# Minibinder edits against a Coriobacteriia phosphatase

The target is a phosphatase from Coriobacteriia, or possibly one domain of it. Its site combines nonpolar helical surfaces with neighbouring loops, and faces the strands and loops of a 78-residue minibinder.

Target sequence: MTKLIDYLAEPETAVVFDIDGVLCVYEFGDLSHSACPDDDWESYVVNQRPYDSALPVPVLQRFIQEKGPDRVFACSVAEDYEASGKLAFVTRHYGIPADHVRLVSSKPEKRAFLEELRDGLGLPEQRVALVEDTVKTLDALSDGSAFTTVHVTSFFA

Starting binder: RKIAVVEYDGKKYELPVYFYNEDSSVLINIYKLDDITITVAFDYDDEDEPIDEAKAFVITDKNNNVLDSKYDELEIIN

Structure prediction before any mutation:
């Protein structure tokens, strides 16, 4: 474990994970008849139910299992038709409680969730961390805040 | 189709690379094999094109213990 991962593992640190591309990896293998979903995402989600077959990331499962659920959260941009599948996925594969999952309409709304956690848990900003696969999202959060920003590949070291 | 090559414990694993258009800086693929799981992060360049090299991989056992990891370029063949 790196120093950053040790810091995130500390009991008081609140860690917020993105879902798509972080906790949840979609299956697009040769054995699936699912096409690339960029043409009709709503129809794909409703009819093919990708969250039923999506895969968790083992190193994140291990981290969350060791840290426990108290200070682990998920925050995702989601449409209404995605909500039940995403919630079921993170609860089933990571044990993240339903009331620790925040679904938002846009990436800037994730900052508001981190601020709510900061205030509700009485934490300094550096004790609230966001884990993302998108550098632009992390950079936007860092601008004007001291929230800890973590790229998901930090868990691959 | 591109193939990522991972060597572990004297074996070569030829992993088909699956790319899709996403607004993300990496793409994670997961390959569940009988005894191990290989998780690979593929990089994108500044123009949102997949790079012919993987950024990192992690190999885990059935209990999610880390068996090996590499934060480096992997061989990708066409």
């Amino acid at each position: 474990m790196t120093k950053l991962i040790d810091y995130l593992a500390e009991p008081e640190t609140a860690v917020v994970f993105d879902i798509d591309g972080v906790l949840c990896v979609y299956e697009f293998g040769d054995l699936s008849h699912s096409a690339c979903p960029d043409d009709d995402w709503e129809s794909y989600v409703v009819n093919q139910r990708p969250y039923d077959s999506a895969l968790p990331v083992p190193v994140l499962q291990r981290f969350i299992q060791e840290k426990g659920p108290d200070r682990v959260f998920a925050c995702s941009v989601a449409e209404d038709y995605e909500a039940s599948g995403k919630l079921a996925f993170v609860t089933r594969h990571y044990g993240i409680p339903a009331d620790h999952v925040r679904l938002v309409s846009s990436k800037p709304e994730k900052r508001a969730f981190l601020e709510e956690l900061r205030d509700g848990l009485g934490l300094p900003e550096q004790r609230v961390a966001l884990v993302e696969d998108t550098v632009k999202t992390l950079d936007a959060l860092s601008d004007g805040s001291a929230f800890t920003t973590v790229h998901v590949t930090s868990f691959f070291a | 189709r591109k193939i990522a090559v991972v060597e572990y414990d004297g074996k070569k694993y030829e992993l088909p690379v699956y790319f899709y258009n996403e607004d993300s800086s990496v793409l994670i693929n997961i390959y569940k094999l009988d005894d191990i799981t290989i998780t690979v992060a593929f990089d994108y360049d500044d123009e949102d094109e997949p790079i012919d090299e993987a950024k990192a991989f992690v190999i885990t056992d059935k209990n999610n213990n880390v068996l090996d990891s590499k934060y480096d370029e992997l061989e990708i063949i066409n």

Initially, binder Ile28, Thr39, Ala41, Ala56 and Val58 surround target Phe156. Binder Ile30 lies against target Val25, Leu55 and Val57, while binder Ser25 hydrogen-bonds to target Asp133 and His151.

All structures and effects on binding are computed from a predicted interface, not measured. Each mutant is compared with the parent sequence, the best design so far. Edits always refer to the binder.

## 1. N21D, S25D, Y71Q

N21D, S25D and Y71Q give a mutant that is superior by the score, and all are carried forward. Binder loop residue 25 keeps its backbone pairing with target Asp133 and trades its other hydrogen bonds for one to the target Val135 backbone. Aspartate suits exposed backbone amides, which may help, though no edit is isolated. Binder Gln71 reaches target Ala157, and binder Phe19 gains contact with target His33. Binder Asp21 lies near the like-charged target Asp133.

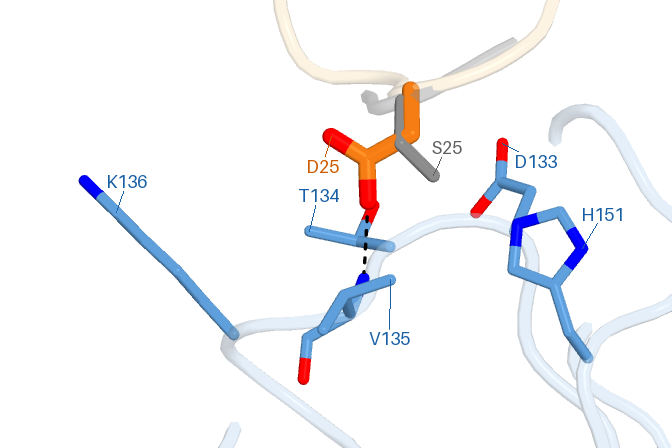
S25D, with the old side chain gray, the new one orange, and target Asp133 to Lys136 and His151 blue. Dashes in these pictures mark polar contacts in a single prediction; the text follows the consensus of the predictions, so the two can differ.

## 2. R1Y, Y20F, T37Y

With R1Y, Y20F and T37Y, the design is far inferior by the score. Binder loop residue 20 leaves target Val25 and Phe28, strand residue 37 leaves target Pro58, and the binder shifts. Tyrosine may be too large for the space threonine fills.

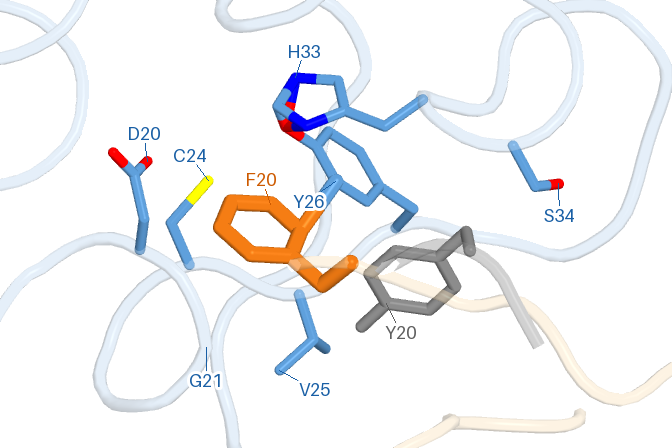
Y20F with target Asp20, Gly21, Val25 and Tyr26.

## 3. R1H, F19T, D23Q, N63H

R1H, F19T, D23Q and N63H leave the score essentially unchanged, so the parent sequence stays. Binder residue 19 lets go of target His33, while binder His1 meets target Ser32. Binder Gln23 still bonds to target Thr134 through its own backbone, which may explain why a different side chain is tolerated.

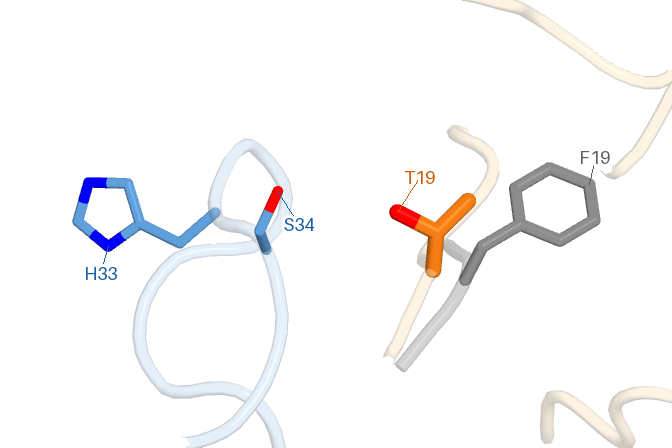
F19T with target His33 and Ser34.

## 4. F19Y, D25A, A56L, V58S

The mutant carrying F19Y, D25A, A56L and V58S is far inferior by the score. Binder Ala25 loses the hydrogen bonds to target Asp133 and Val135, and strand residues 56 and 58 both leave target Phe156 as the binder moves. Disturbing polar and nonpolar anchors together probably accounts for the drop.

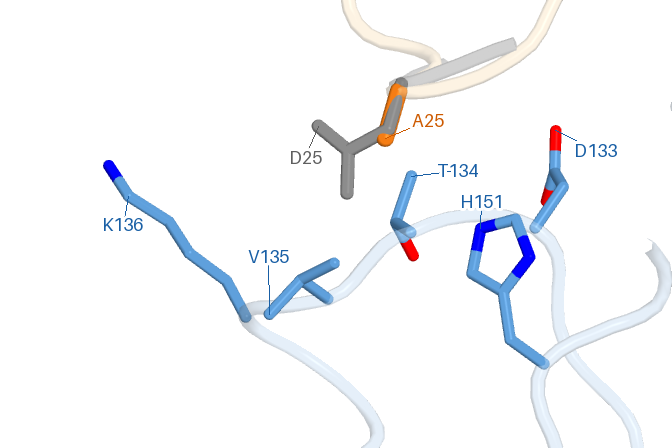
D25A with target Asp133, Thr134 and Val135.

## 5. D25K, K32A, N64D

Combining D25K, K32A and N64D proves far inferior by the score. The binder cannot be placed reliably, so its new contacts are unknown. The edits reverse the charge facing the target Val135 backbone, shorten a side chain on target Leu55, and alter the hydrogen-bond partner of target Gln61.

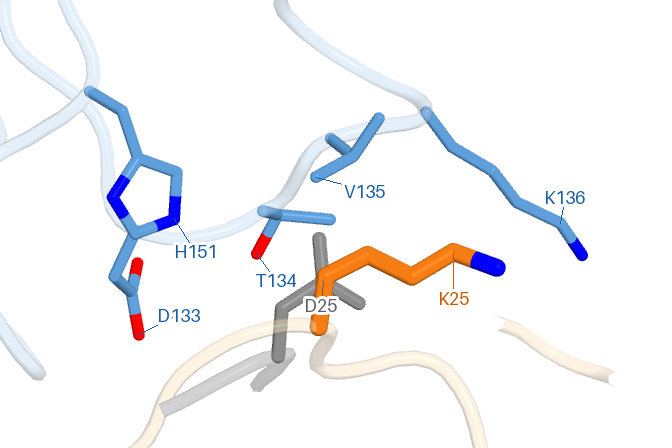
D25K with target Asp133 to Lys136.

## 6. Y18K, Y20P, D72N

Y18K, Y20P and D72N are together far inferior by the score. Binder Lys18 gains a salt bridge to target Glu27, but binder Pro20 gives up the tyrosine's contacts with target Val25, Tyr26 and Phe28. Nearby backbone hydrogen bonds also disappear, suggesting that proline distorts the loop.

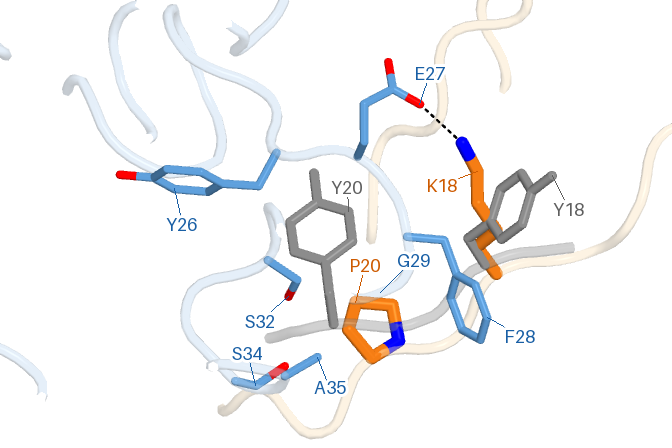
Y20P and Y18K with target Tyr26, Glu27 and Phe28.

## 7. Y18K, K32P, V58I, I59V

Y18K, K32P, V58I and I59V are superior by the score and enter the parent sequence. Binder Lys18 leaves target Gly29 and Asp30 to pair with the oppositely charged Glu27. The larger binder Ile58 reaches target Val59 as well as Phe156. Either could explain the gain. Binder Pro32 retains contact with target Leu55, and binder residue 59 stays off the interface.

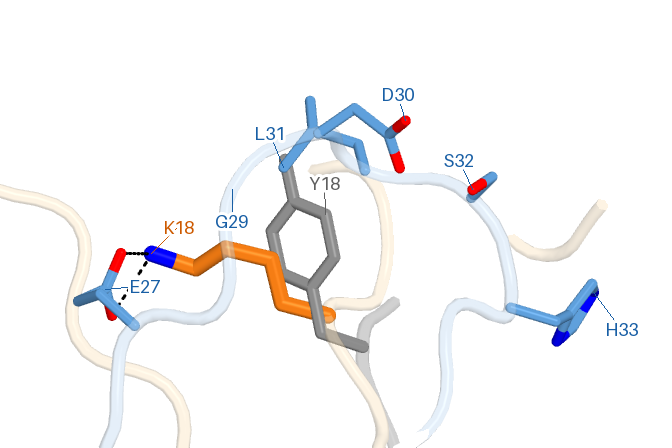
Y18K with target Glu27, Gly29 and Asp30.

## 8. D21N, V26I, I30L, T37A

After D21N, V26I, I30L and T37A, the score is far inferior. Binder Leu30 loses target Val25 and Val57 and turns toward Pro58, which binder Ala37 now only grazes. Binder residue 26 keeps its partners, so the cost may lie in leucine's different branching and alanine's short reach.

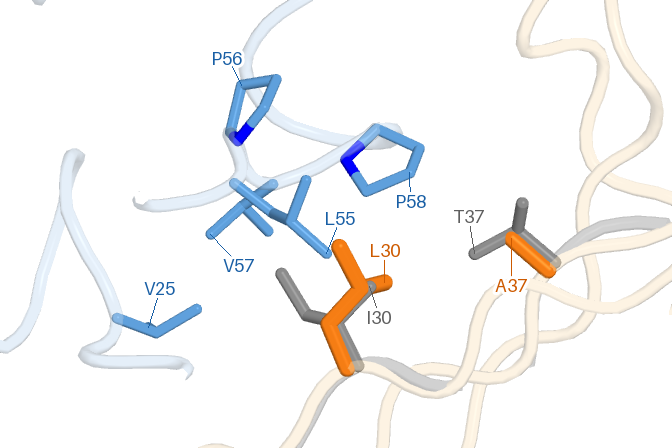
I30L and T37A with target Val25 and Leu55 to Pro58.

## 9. F19L, D25E, A41L, I58A

F19L, D25E, A41L and I58A make the design inferior by the score. Binder Glu25 still bonds to target Val135 but loses backbone pairing with Asp133, perhaps because it is too long. Binder Ala58 no longer reaches target Val59, although binder Leu41 adds contact with target Thr153.

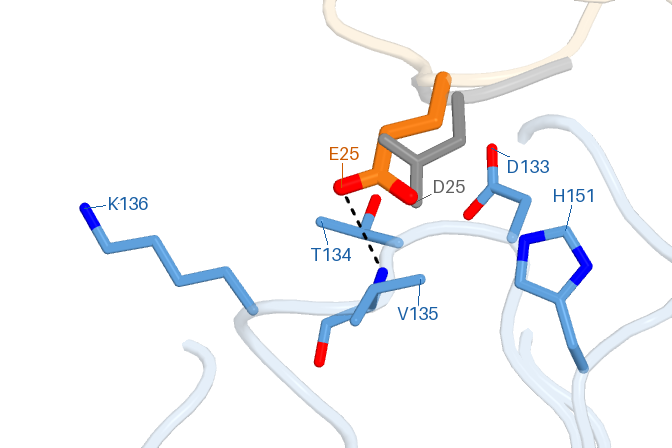
D25E with target Asp133, Thr134 and Val135.

## 10. K18H, D25K, I30T

The K18H, D25K and I30T mutant is inferior by the score. Binder His18 touches target Glu27 without a salt bridge, binder Lys25 has no stable partner, and the binder shifts. Its Thr30 exchanges nonpolar contact with target Val25 and Val57 for a hydrogen bond to the Pro56 backbone, possibly a poor trade.

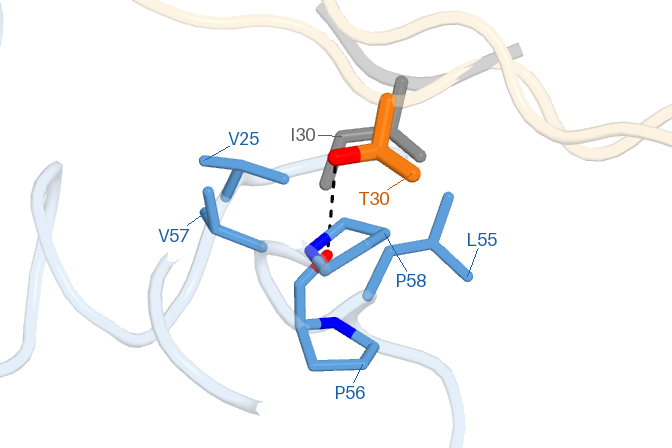
I30T with target Val25, Leu55, Pro56 and Val57.

## 11. P16W, Y20T, E22N, N65D

P16W, Y20T, E22N and N65D come out far inferior by the score. No dependable arrangement is predicted. In the parent sequence, Tyr20 rests on target Phe28 and Asn65 bonds to target Arg62. Losing the aromatic ring may matter, but the cause is unresolved.

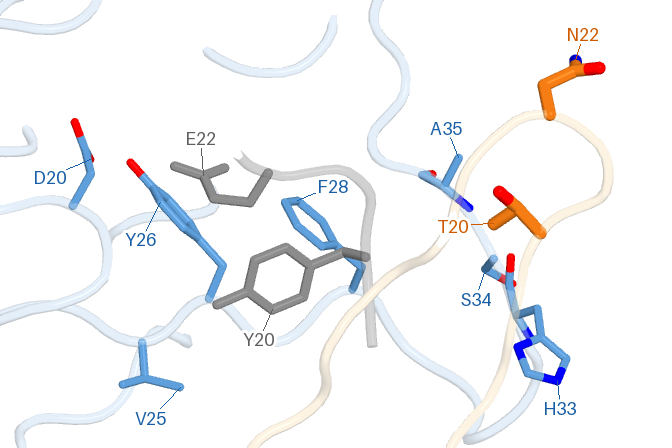
Y20T and E22N, overlaid on the parent's pose, with target Asp20, Tyr26 and Phe28.

## 12. K18Y, D25S, A41V, N64G

Introducing K18Y, D25S, A41V and N64G yields a far inferior score. The two reversions remove the salt bridge to target Glu27 and the bond to target Val135, although serine regains its original contacts. Binder Gly64, lacking a side chain, loses the hydrogen bond to target Gln61. These losses plausibly add up.

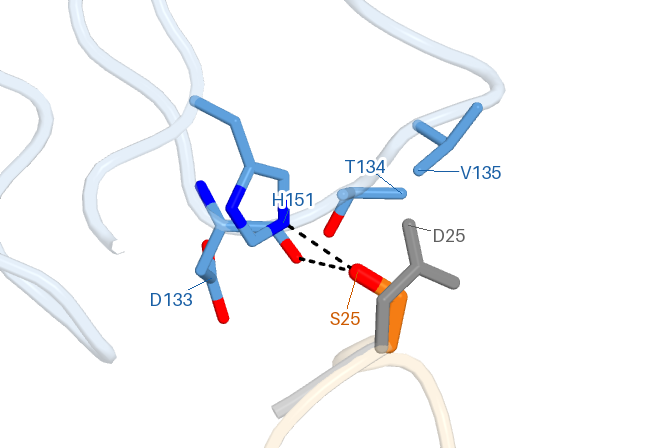
D25S with target Asp133, Val135 and His151.

## 13. R1L, D25N, A41Y

R1L, D25N and A41Y rank as inferior by the score. Binder Asn25 keeps aspartate's hydrogen bonds without its charge. Binder Tyr41 contacts target Thr153 and Phe156, while binder Ala56 loses its contact with the latter. Either the missing charge or crowding could be responsible.

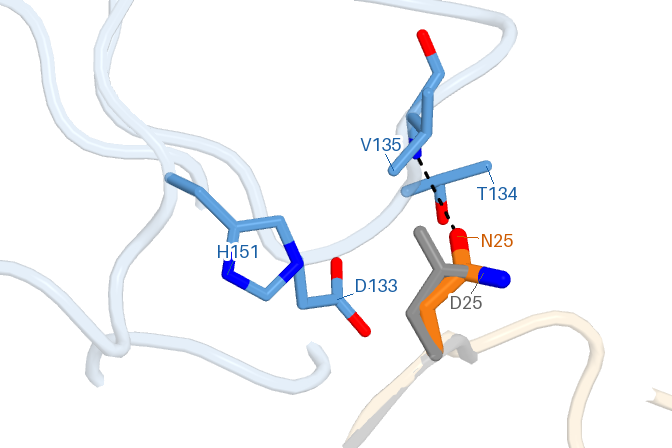
D25N with target Asp133, Thr134 and Val135.

## 14. F19L, Y20F, I30E

With F19L, Y20F and I30E, the mutant is inferior by the score. Binder Glu30 keeps isoleucine's neighbours, target Val25, Leu55 and Val57, but placing a charge among them is probably costly. Binder Leu19 loses target His33, whereas binder Phe20 adds target Val25 and Tyr26.

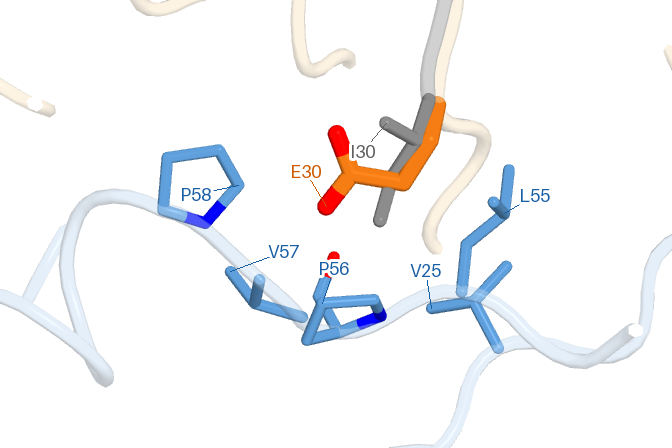
I30E with target Val25, Leu55 and Val57.

## 15. D21E, I30Y, N64D

D21E, I30Y and N64D produce a far inferior score. The predicted complex is too uncertain to interpret. Tyrosine may overfill the space beside target Val25 and Val57, and aspartate lacks the amide that asparagine offers target Gln61.

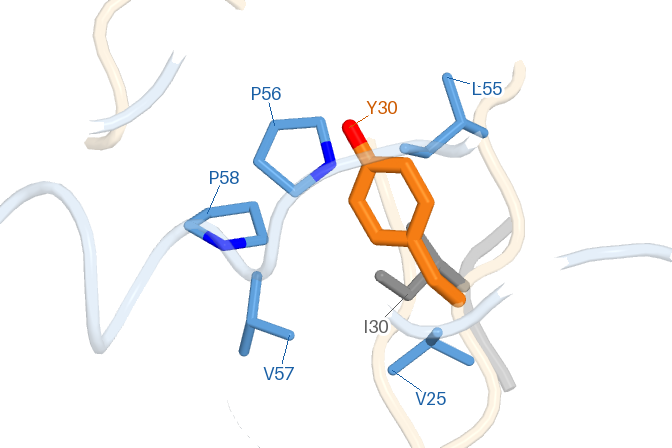
I30Y with target Val25 and Leu55 to Pro58.

## 16. E22L, D25E, N65I, S69D

The set E22L, D25E, N65I and S69D is far inferior by the score. There is no reliable placement to explain why. Isoleucine's side chain cannot hydrogen-bond to target Arg62 as asparagine's can, and glutamate may again disturb the pairing with target Asp133.

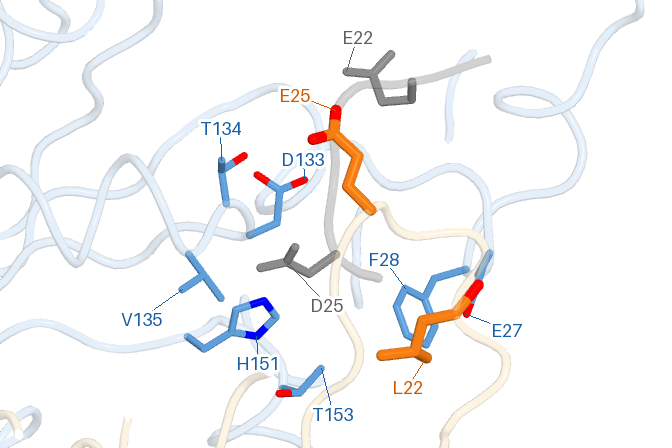
D25E and E22L with target Glu27, Phe28 and Asp133 to Val135.

## 17. A41S, I58D, N63I

A41S, I58D and N63I leave the design far inferior by the score. Its position on the target is uncertain. Binder strand residues 41 and 58 both touch target Phe156 in the parent sequence, so a hydroxyl and a carboxylate there probably spoil the ring's nonpolar surroundings.

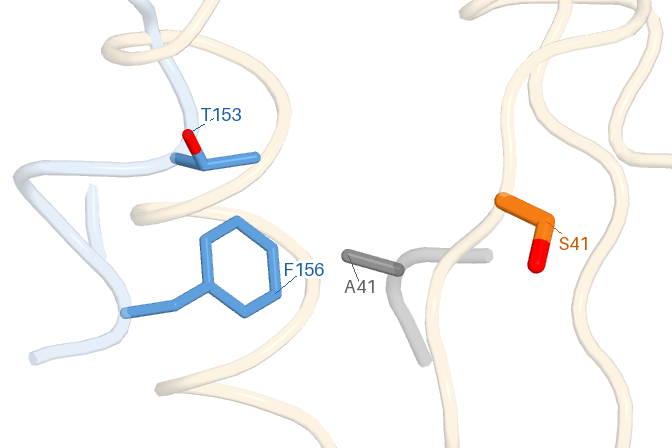
A41S, overlaid on the parent's pose, with target Thr153 and Phe156.

## 18. F19E, N64V, S69Q

The mutant with F19E, N64V and S69Q is superior by the score and becomes the parent sequence. Binder loop residue 64 trades its hydrogen bond for broader packing across target Pro58, Gln61 and Arg62. On a binder strand, Gln69 bonds to the backbone of target Phe156 and Ala157, where serine hardly reaches. These gains may outweigh binder residue 19 leaving target His33.

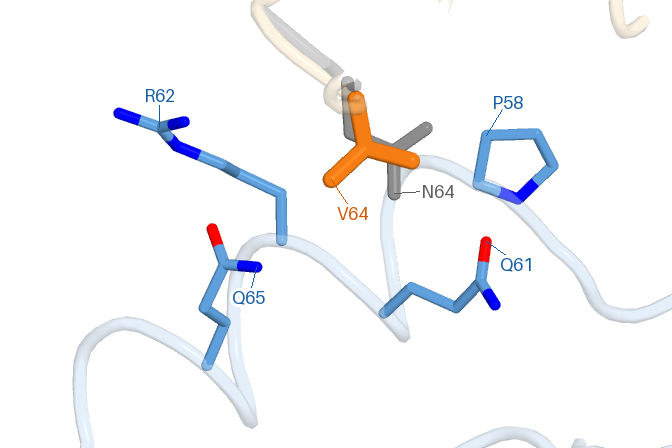
N64V with target Pro58, Gln61, Arg62 and Gln65.

## 19. N29E, I30V, D52K

N29E, I30V and D52K are far inferior by the score. No trustworthy complex emerges. Valine shortens a side chain that spans target Val25, Glu27, Leu55 and Val57, and binder Glu29 may repel target Glu27, but neither explanation is tested alone.

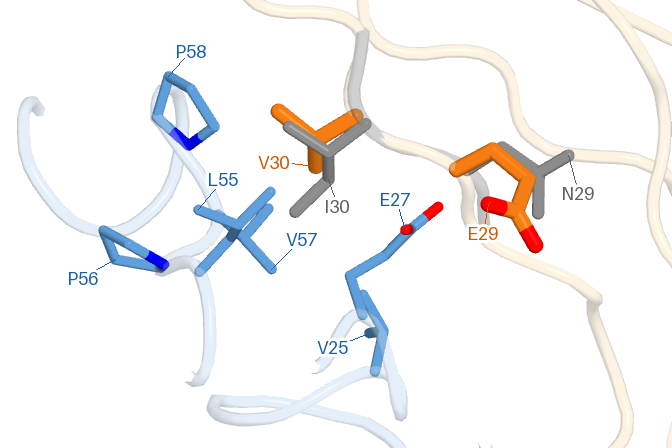
I30V and N29E, overlaid on the parent's pose, with target Val25, Glu27, Leu55 and Val57.

## The final design and what the target favors

Mutant 18 is the best design, far superior to the start by the score and with a confidently predicted interface. It carries Y18K, F19E, N21D, S25D, K32P, V58I, I59V, N64V, S69Q and Y71Q.

Final binder: RKIAVVEYDGKKYELPVKEYDEDSDVLINIYPLDDITITVAFDYDDEDEPIDEAKAFIVTDKNVNVLDQKQDELEIIN

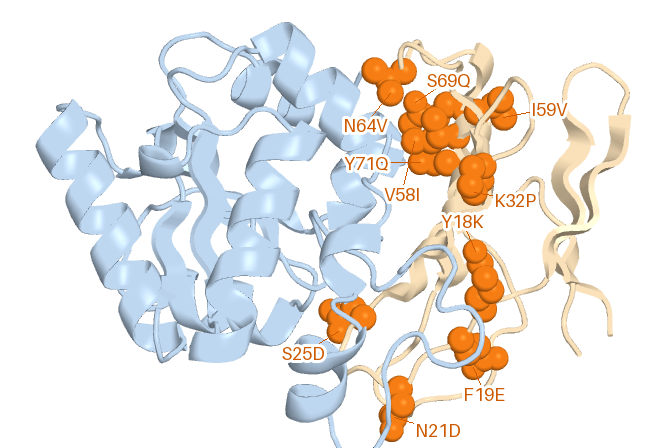
The final complex, with the target pale blue, the binder pale orange and side chains that differ from the start as orange spheres.

The predictions favor a largely nonpolar strand surface. Binder Ile28, Thr39, Ala41, Ala56 and Ile58 enclose target Phe156, binder Ile30 covers target Val25, Leu55 and Val57, and binder Thr37, Thr60 and Val64 meet target Pro58.

Around this core, they favor binder Asp25 against the target's Asp133 to Val135 loop, lysine at 18 opposite target Glu27, and tyrosine at 20 beside target Tyr26. Amides at binder positions 65 and 69 supply hydrogen bonds to target Arg62 and the target's terminal backbone.

Mutants fare worse in the predictions when they replace binder Asp25, Ile30 or Tyr20, enlarge Ala41 or Ala56, or put a small or polar residue at 58. Because edits always come in groups, these preferences for individual positions remain inferences.